Recognition of ribonuclease VapC by an antibody Fv

The target is a bacterial VapC ribonuclease, a member of a family best known as the toxins of toxin–antitoxin systems. The site lies mainly on its C-terminal stretch, together with the end of a helix from earlier in the chain. The binder is an antibody Fv, whose heavy and light chains are each numbered sequentially rather than by an antibody convention. All structures here are models, and the effects on binding are estimates that have not been tested by experiment.

Target sequence: MPLFDTDVLIDILRGKAGAKEAVLKYSGMENLISVITYGEILFGMREHEDEKTLMFLNAFKTVGVEKETAEIALDIKRRSKGHSLELYDCLIAAIAIKRNIPLITRNKKHYPDKRVRVITPEY

Starting design: VH: EVQLVESGGGLVQPGGSLRLSCAASGFDIDDDGMSWVRQAPGKGLEWVATIDDDDGDTYYLDSVKGRFTISRDSSKNTLYLQMNSLRAEDTAVYYCAPEHDGRLKYWGQGTLVTVSS VL: DIQMTQSPSSLSASVGDRVTITCKASQNIQDWLAWYQQKPGKAPKTLIYLARISETGVPSRFSGSGSGTDFTLTISSLQPEDFATYFCLQAYQFPFTFGQGTKVEIK

Modelled complex:
């Protein structure tokens, strides 16, 4: 049950050549996105895009951020000294760790904590 | 077209040293973890060492730890294996390969190392 | 360390046969298993990764299945070019470990 990062979903929505096929080959029985990814995509869409974007997002299960997720994100930041990590990336990584699932992203450098198992689609 | 060319193998006495090179083209060796894998004549495959694509952490097979050093030169797109204190059991064909999404994606032709009196 | 045990060590088969090779991990490796083909005097070639995903250019007769500890490579209809040695690899944690190999021979 993979967790898809914001960047790969945006590439699909923008029609980047080969992105849909390369990203979605990693689909499992249940395909996850964080509420952070959901929110980032919604805030970046224009009103005329609502139907298409929501239809696409509805193919995924959105998972939330709990207090425990935030505590894991702090641990990730502390373990990653020498990296400048953003809160949102740490929260996404924490979801992947807590659920013991891979993260599908092209931003591998945002996820230096080796407990996060990253899959990097090629397109 | 991806290409990996290993070199630097040869005949060496026990206790000697060799430096293996793996020249890569068609991809950037900094984008993936890079590994050395060896195969003794008529035997199976054995992972030897990996250098990480993120922070350059290195990992070694226990039997080579302290004797072998994996490194890379990004400006030459080349992976290295410095092998010191060589033993007869190090005799093998040595392959280099990038690790990507849980597999060794491309393999070179290999270079033979023979450690013999 | 994670040990990978392949079965069988060798098999004899005819062209057109369905061939099944198994690999068992000594602990849970999720889907982090790859299959390789090696012909004599050649480097290994990637067939399958993440237990089930075919590498580019691999014929559709090759498929992988399994998760956790038990994994299978299937060749649905053996071809003359498929007589080779097959290895599994776990890339779940260091040290990465290969199975001992399965030699597929002409019957």

In the starting model, an acidic heavy-chain CDR-H2 faces target K108 and K114. CDR-H3 lies along target I119, T120 and E122, while the light chain covers target Y26, R117 and I119. Each trial is compared with the baseline, the best design so far, which at first is the starting design.

Trial 1. With heavy D52N and light Y49R together, engagement with the target is predicted to fade sharply. In the baseline, heavy D52 in CDR-H2 forms a salt bridge with target K114, and light Y49, a framework residue, hydrogen-bonds to target Y26. Asparagine removes the charge behind the first interaction, and arginine replaces the ring behind the second with a flexible cation. The variant has no reliable modeled pose, and either substitution or both could be responsible. Neither is kept.

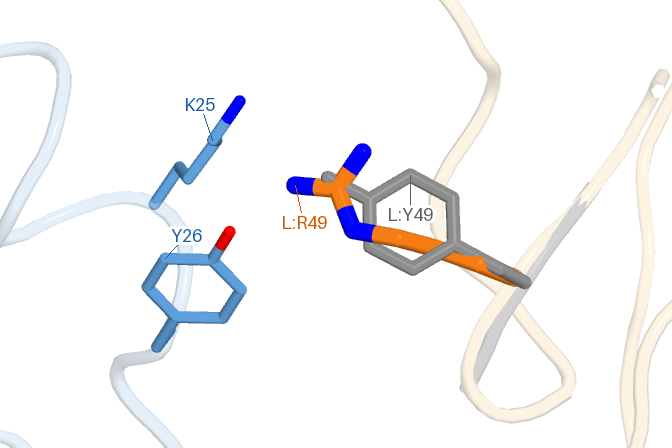
Light Y49R near target K25 and Y26, with the variant overlaid on the baseline pose, the old side chain in gray, the new one in orange and target residues in blue. The close-ups each come from a single predicted structure, whose polar contacts are dashed; the text follows the consensus of the predictions, so the two can differ.

Trial 2. Owing to heavy D53E, the complex is predicted to weaken greatly. The original CDR-H2 aspartate makes a salt bridge with target K108. Glutamate carries the same charge one methylene farther out, yet the variant cannot be placed on the target with confidence. This suggests that the position depends on the reach and geometry of its side chain, and that negative charge alone is insufficient. The aspartate stays.

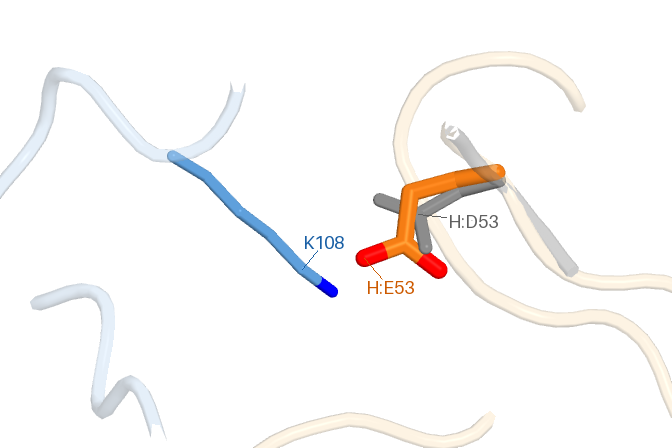
Heavy D53E beside target K108, with the variant overlaid on the baseline pose.

Trial 3. The computed effect of light Y92R is a severe destabilization of the complex. Light Y92, in CDR-L3, hydrogen-bonds through its backbone to target R117 and rests its side chain against that residue. With arginine, no dependable binding mode emerges. A plausible cause is the loss of the broad, neutral surface that tyrosine offers the target arginine, perhaps compounded by bringing like charges together. The baseline is unchanged.

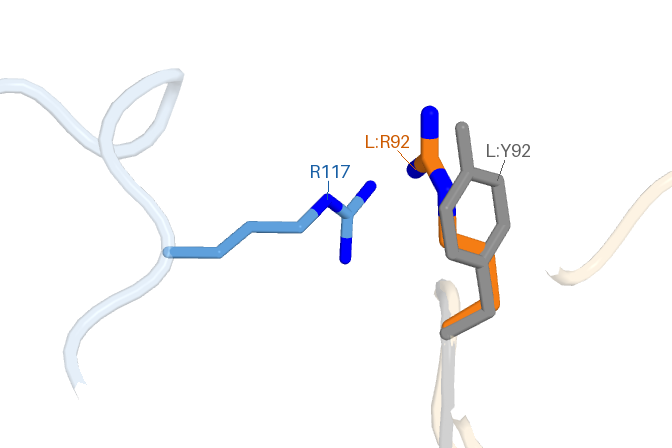
Light Y92R beside target R117, with the variant overlaid on the baseline pose.

Trial 4. Light L50M impairs predicted binding by a wide margin. The CDR-L2 leucine sits against target Y26 and I119, bridging parts of the target that are distant in sequence. Methionine is also hydrophobic, but it is unbranched and more flexible, and its placement at the interface is uncertain. The patch may need the compact shape of leucine, which is retained.

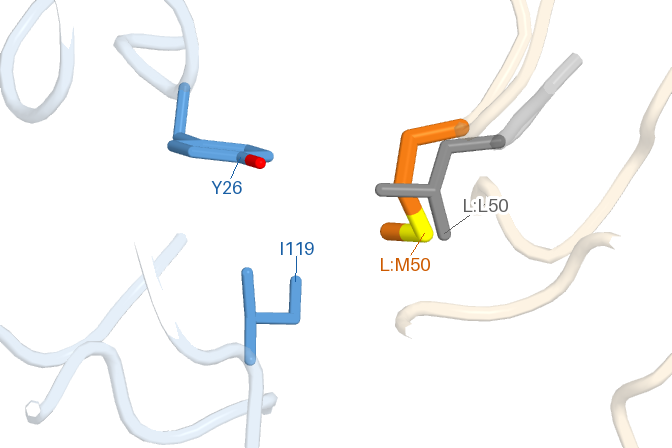
Light L50M with target Y26 and I119.

Trial 5. The variant carrying heavy D53T and light Y92K likely loses much of its hold on the target. Threonine cannot reproduce the salt bridge from heavy D53 to target K108, and lysine puts a positive charge where the ring of light Y92 meets target R117. The model settles on no trustworthy pose. Both positions have already proved sensitive, so the loss cannot be assigned to either, and both substitutions are dropped.

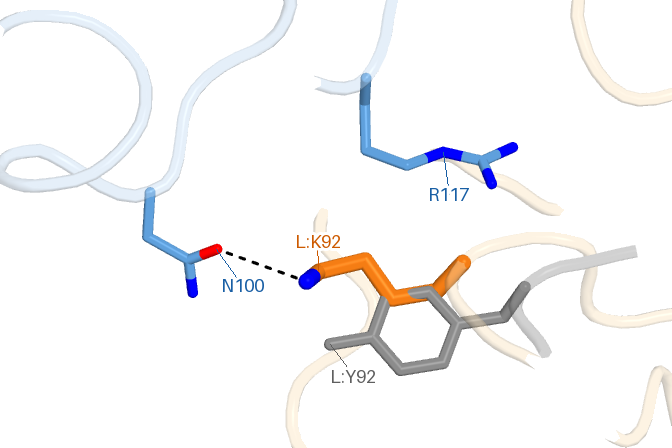
Light Y92K with target N100 and R117.

Trial 6. With heavy H100Y, the modeled complex becomes far weaker. This CDR-H3 histidine lies against target T120 and hydrogen-bonds to its backbone. The tyrosine variant gives no convincing pose from which to read new contacts. Tyrosine is longer and bulkier, so crowding against the target or within the loop is a reasonable guess. Histidine remains in the baseline.

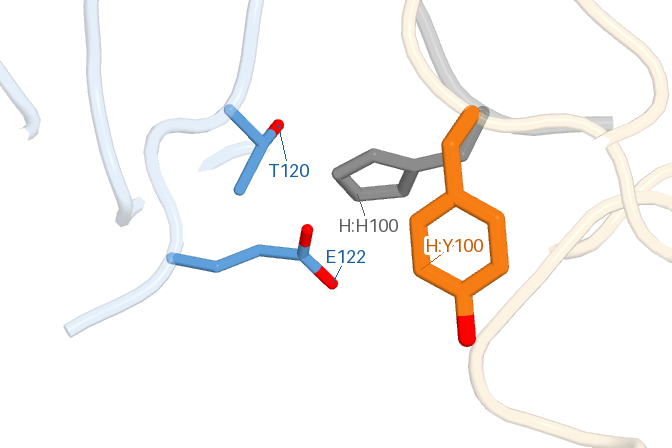
Heavy H100Y near target T120 and E122, with the variant overlaid on the baseline pose.

Trial 7. Heavy D54S is computed to stabilize the complex. The aspartate, in CDR-H2, only grazes target H83 and P112, and the serine is similarly peripheral, brushing target P112 and K114. These contacts do not explain the gain. One possibility is that an aspartate without a salt-bridge partner adds only repulsion and a desolvation cost to an already acidic loop. The substitution is carried into the baseline.

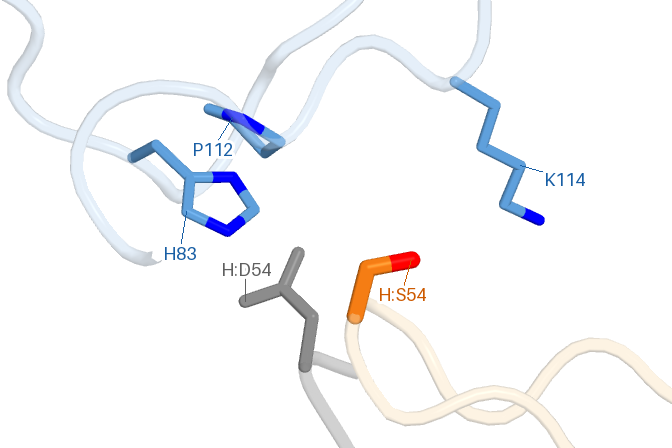
Heavy D54S with target H83, P112 and K114.

Trial 8. Heavy D101L strongly reduces predicted binding. The CDR-H3 aspartate both contacts target I119 and hydrogen-bonds to the backbone of target T120. Leucine might seem a good match for the isoleucine, but the variant has no well-defined pose. Its side chain cannot form hydrogen bonds, and it probably leaves a polar backbone group on the target without a partner. It is not adopted.

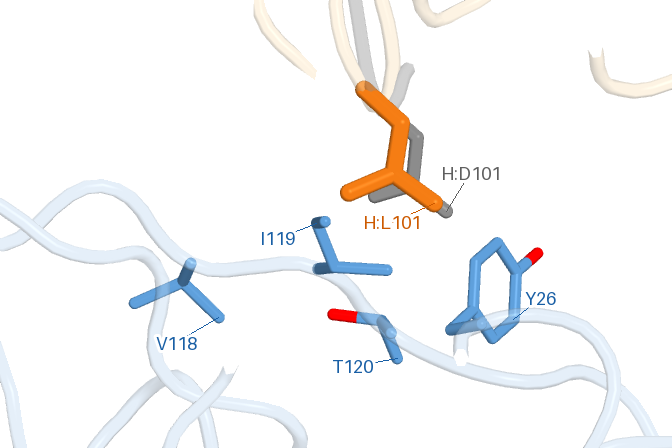
Heavy D101L near target Y26, V118, I119 and T120, with the variant overlaid on the baseline pose.

Trial 9. The light Y92E variant's engagement with the target likely falls steeply. Glutamate keeps the backbone hydrogen bond to target R117, and neighboring light A91 gains one to the same residue. However, the side-chain packing supplied by tyrosine disappears, and no salt bridge takes its place. Since substitutions of either charge fare badly here, the position appears to need a packing surface more than a complementary charge. Tyrosine stays.

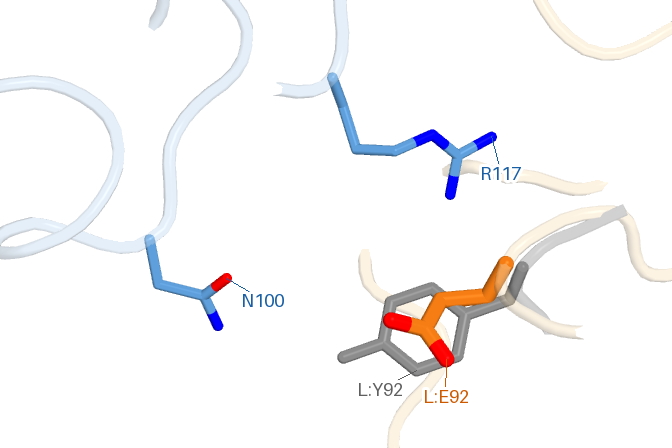
Light Y92E with target N100 and R117.

Trial 10. Owing to heavy D101N, the complex is expected to strengthen. Asparagine preserves the aspartate's contact with target I119 and its hydrogen bond to the backbone of target T120, and it adds a hydrogen bond to target Y26. Next door, heavy H100 gains a hydrogen bond to target E122. An amide is nearly the same size as a carboxylate, but it can donate as well as accept and costs less to bury. Set beside the leucine result, this points to a need for a small polar group, preferably neutral. Asparagine joins the baseline.

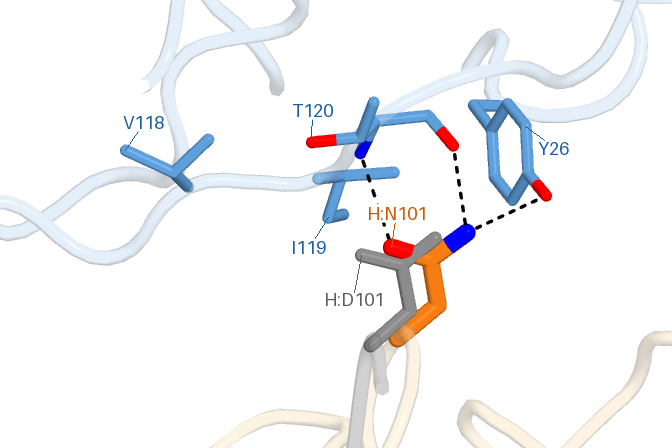
Heavy D101N with target Y26, V118, I119 and T120.

Trial 11. The predicted outcome of heavy S54I combined with heavy H100L is a more stable complex. Where serine only skims target K114, isoleucine nestles against both P112 and K114. Leucine gives up the histidine's hydrogen bonds to target E122 and the T120 backbone, and instead lies against E122. Elsewhere, heavy R103 gains a salt bridge with target E122, and the backbone of heavy D31 gains a hydrogen bond to target K108. Added nonpolar contact and a new partner for the glutamate could both contribute, but neither substitution can be credited alone. The histidine's hydrogen bonds are evidently dispensable in this setting, consistent with bulk being the difficulty for tyrosine. Both substitutions enter the baseline.

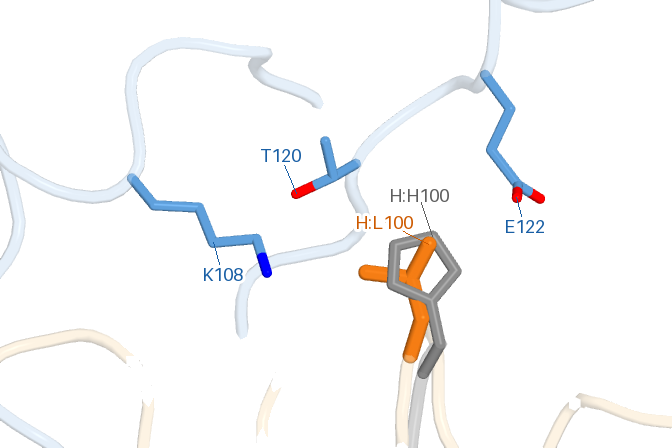
Heavy H100L with target K108, T120 and E122.

Trial 12. Heavy Y59K leaves predicted binding about where it was. The CDR-H2 tyrosine hydrogen-bonds to target K114, whereas the lysine makes no persistent contact with the target. Heavy I54 also loses its packing on target K114 and picks up K108 and K109, while heavy D32 gains a salt bridge with target K108. These gains may offset the losses, or the tyrosine's bond may contribute little. The baseline keeps its tyrosine.

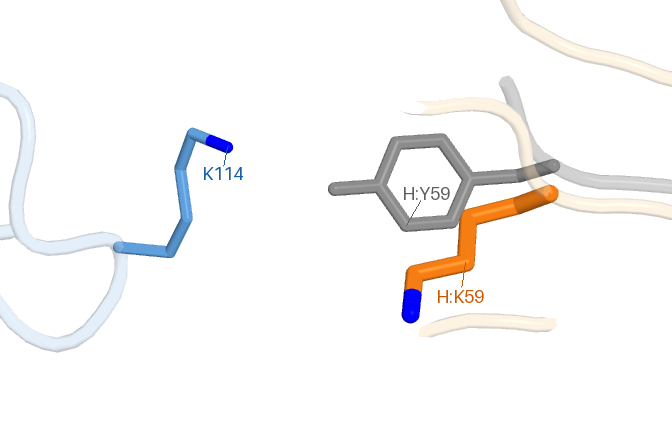
Heavy Y59K with target K114.

Trial 13. With heavy D55G and light Y92L, engagement with the target likely fades. Glycine removes the CDR-H2 salt bridge from heavy D55 to target K114 and offers no lasting contact in return. Leucine retains both the backbone hydrogen bond and the packing against target R117. In addition, heavy I54 shifts from target K114 to K108, and light Q30 loses a hydrogen bond to the backbone of target N100. The missing salt bridge is a plausible cause, but leucine may also be an imperfect replacement for the ring. Neither substitution is kept.

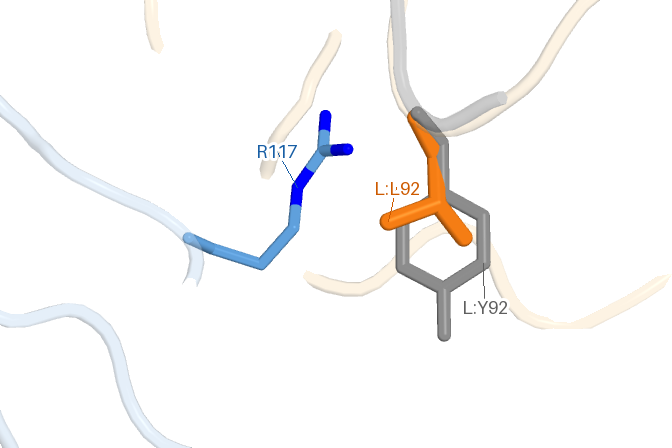
Light Y92L with target R117.

Trial 14. With heavy K105R, the complex is predicted to hold about as well as before. Lysine and arginine at this CDR-H3 position each form a salt bridge with target E122. The interaction seems to accept either long, positively charged side chain, and the baseline retains lysine.

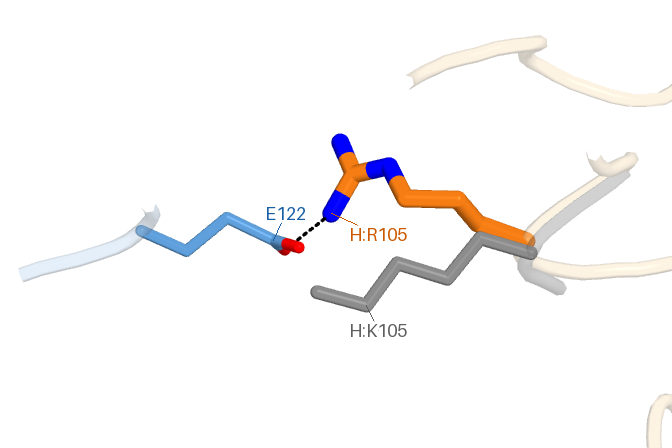
Heavy K105R with target E122.

The best design is the one reached in trial 11. It differs from the start by heavy D54I, H100L and D101N, with the light chain unaltered. Its predicted binding is far better than that of the starting design, and its interface is modeled with confidence.

Final design: VH: EVQLVESGGGLVQPGGSLRLSCAASGFDIDDDGMSWVRQAPGKGLEWVATIDDIDGDTYYLDSVKGRFTISRDSSKNTLYLQMNSLRAEDTAVYYCAPELNGRLKYWGQGTLVTVSS VL: DIQMTQSPSSLSASVGDRVTITCKASQNIQDWLAWYQQKPGKAPKTLIYLARISETGVPSRFSGSGSGTDFTLTISSLQPEDFATYFCLQAYQFPFTFGQGTKVEIK

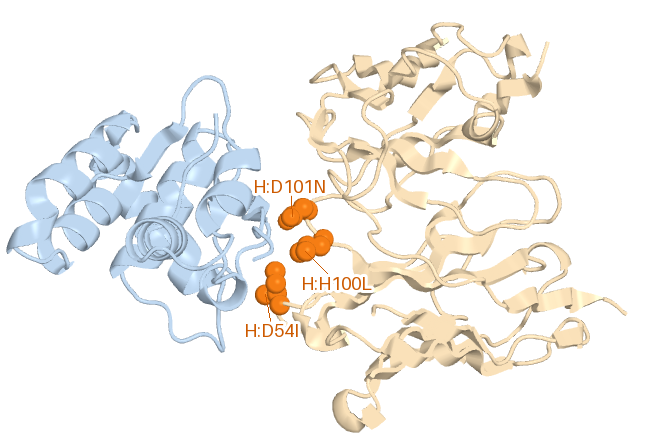
The whole final complex, with the target in pale blue, the binder in pale orange and the side chains that differ from the start as orange spheres.

The predictions favor a binder that meets the target's lysines with precisely placed acids: heavy D53 for K108, and heavy D52, D55 and D57 for K114. Of these, only D53 is varied on its own, and even glutamate is a poor replacement. Heavy position 54 does better without its charge, and isoleucine there covers target P112 and K114. Heavy position 59 tolerates lysine in place of tyrosine.

In CDR-H3, the models favor a small neutral hydrogen-bonding residue at heavy position 101, where asparagine links target Y26, I119 and T120. Leucine is accommodated at heavy position 100, at least alongside heavy I54. Target E122 pairs with the positive charges of heavy R103 and K105, and arginine serves about equally well at the latter.

On the light chain, the favored design keeps L50 against target Y26 and I119 and Y92 against target R117, supported by light W32, Y49 and I53. The predictions argue against a charged residue at light position 92, methionine at light position 50, tyrosine at heavy position 100 and a purely nonpolar side chain at heavy position 101.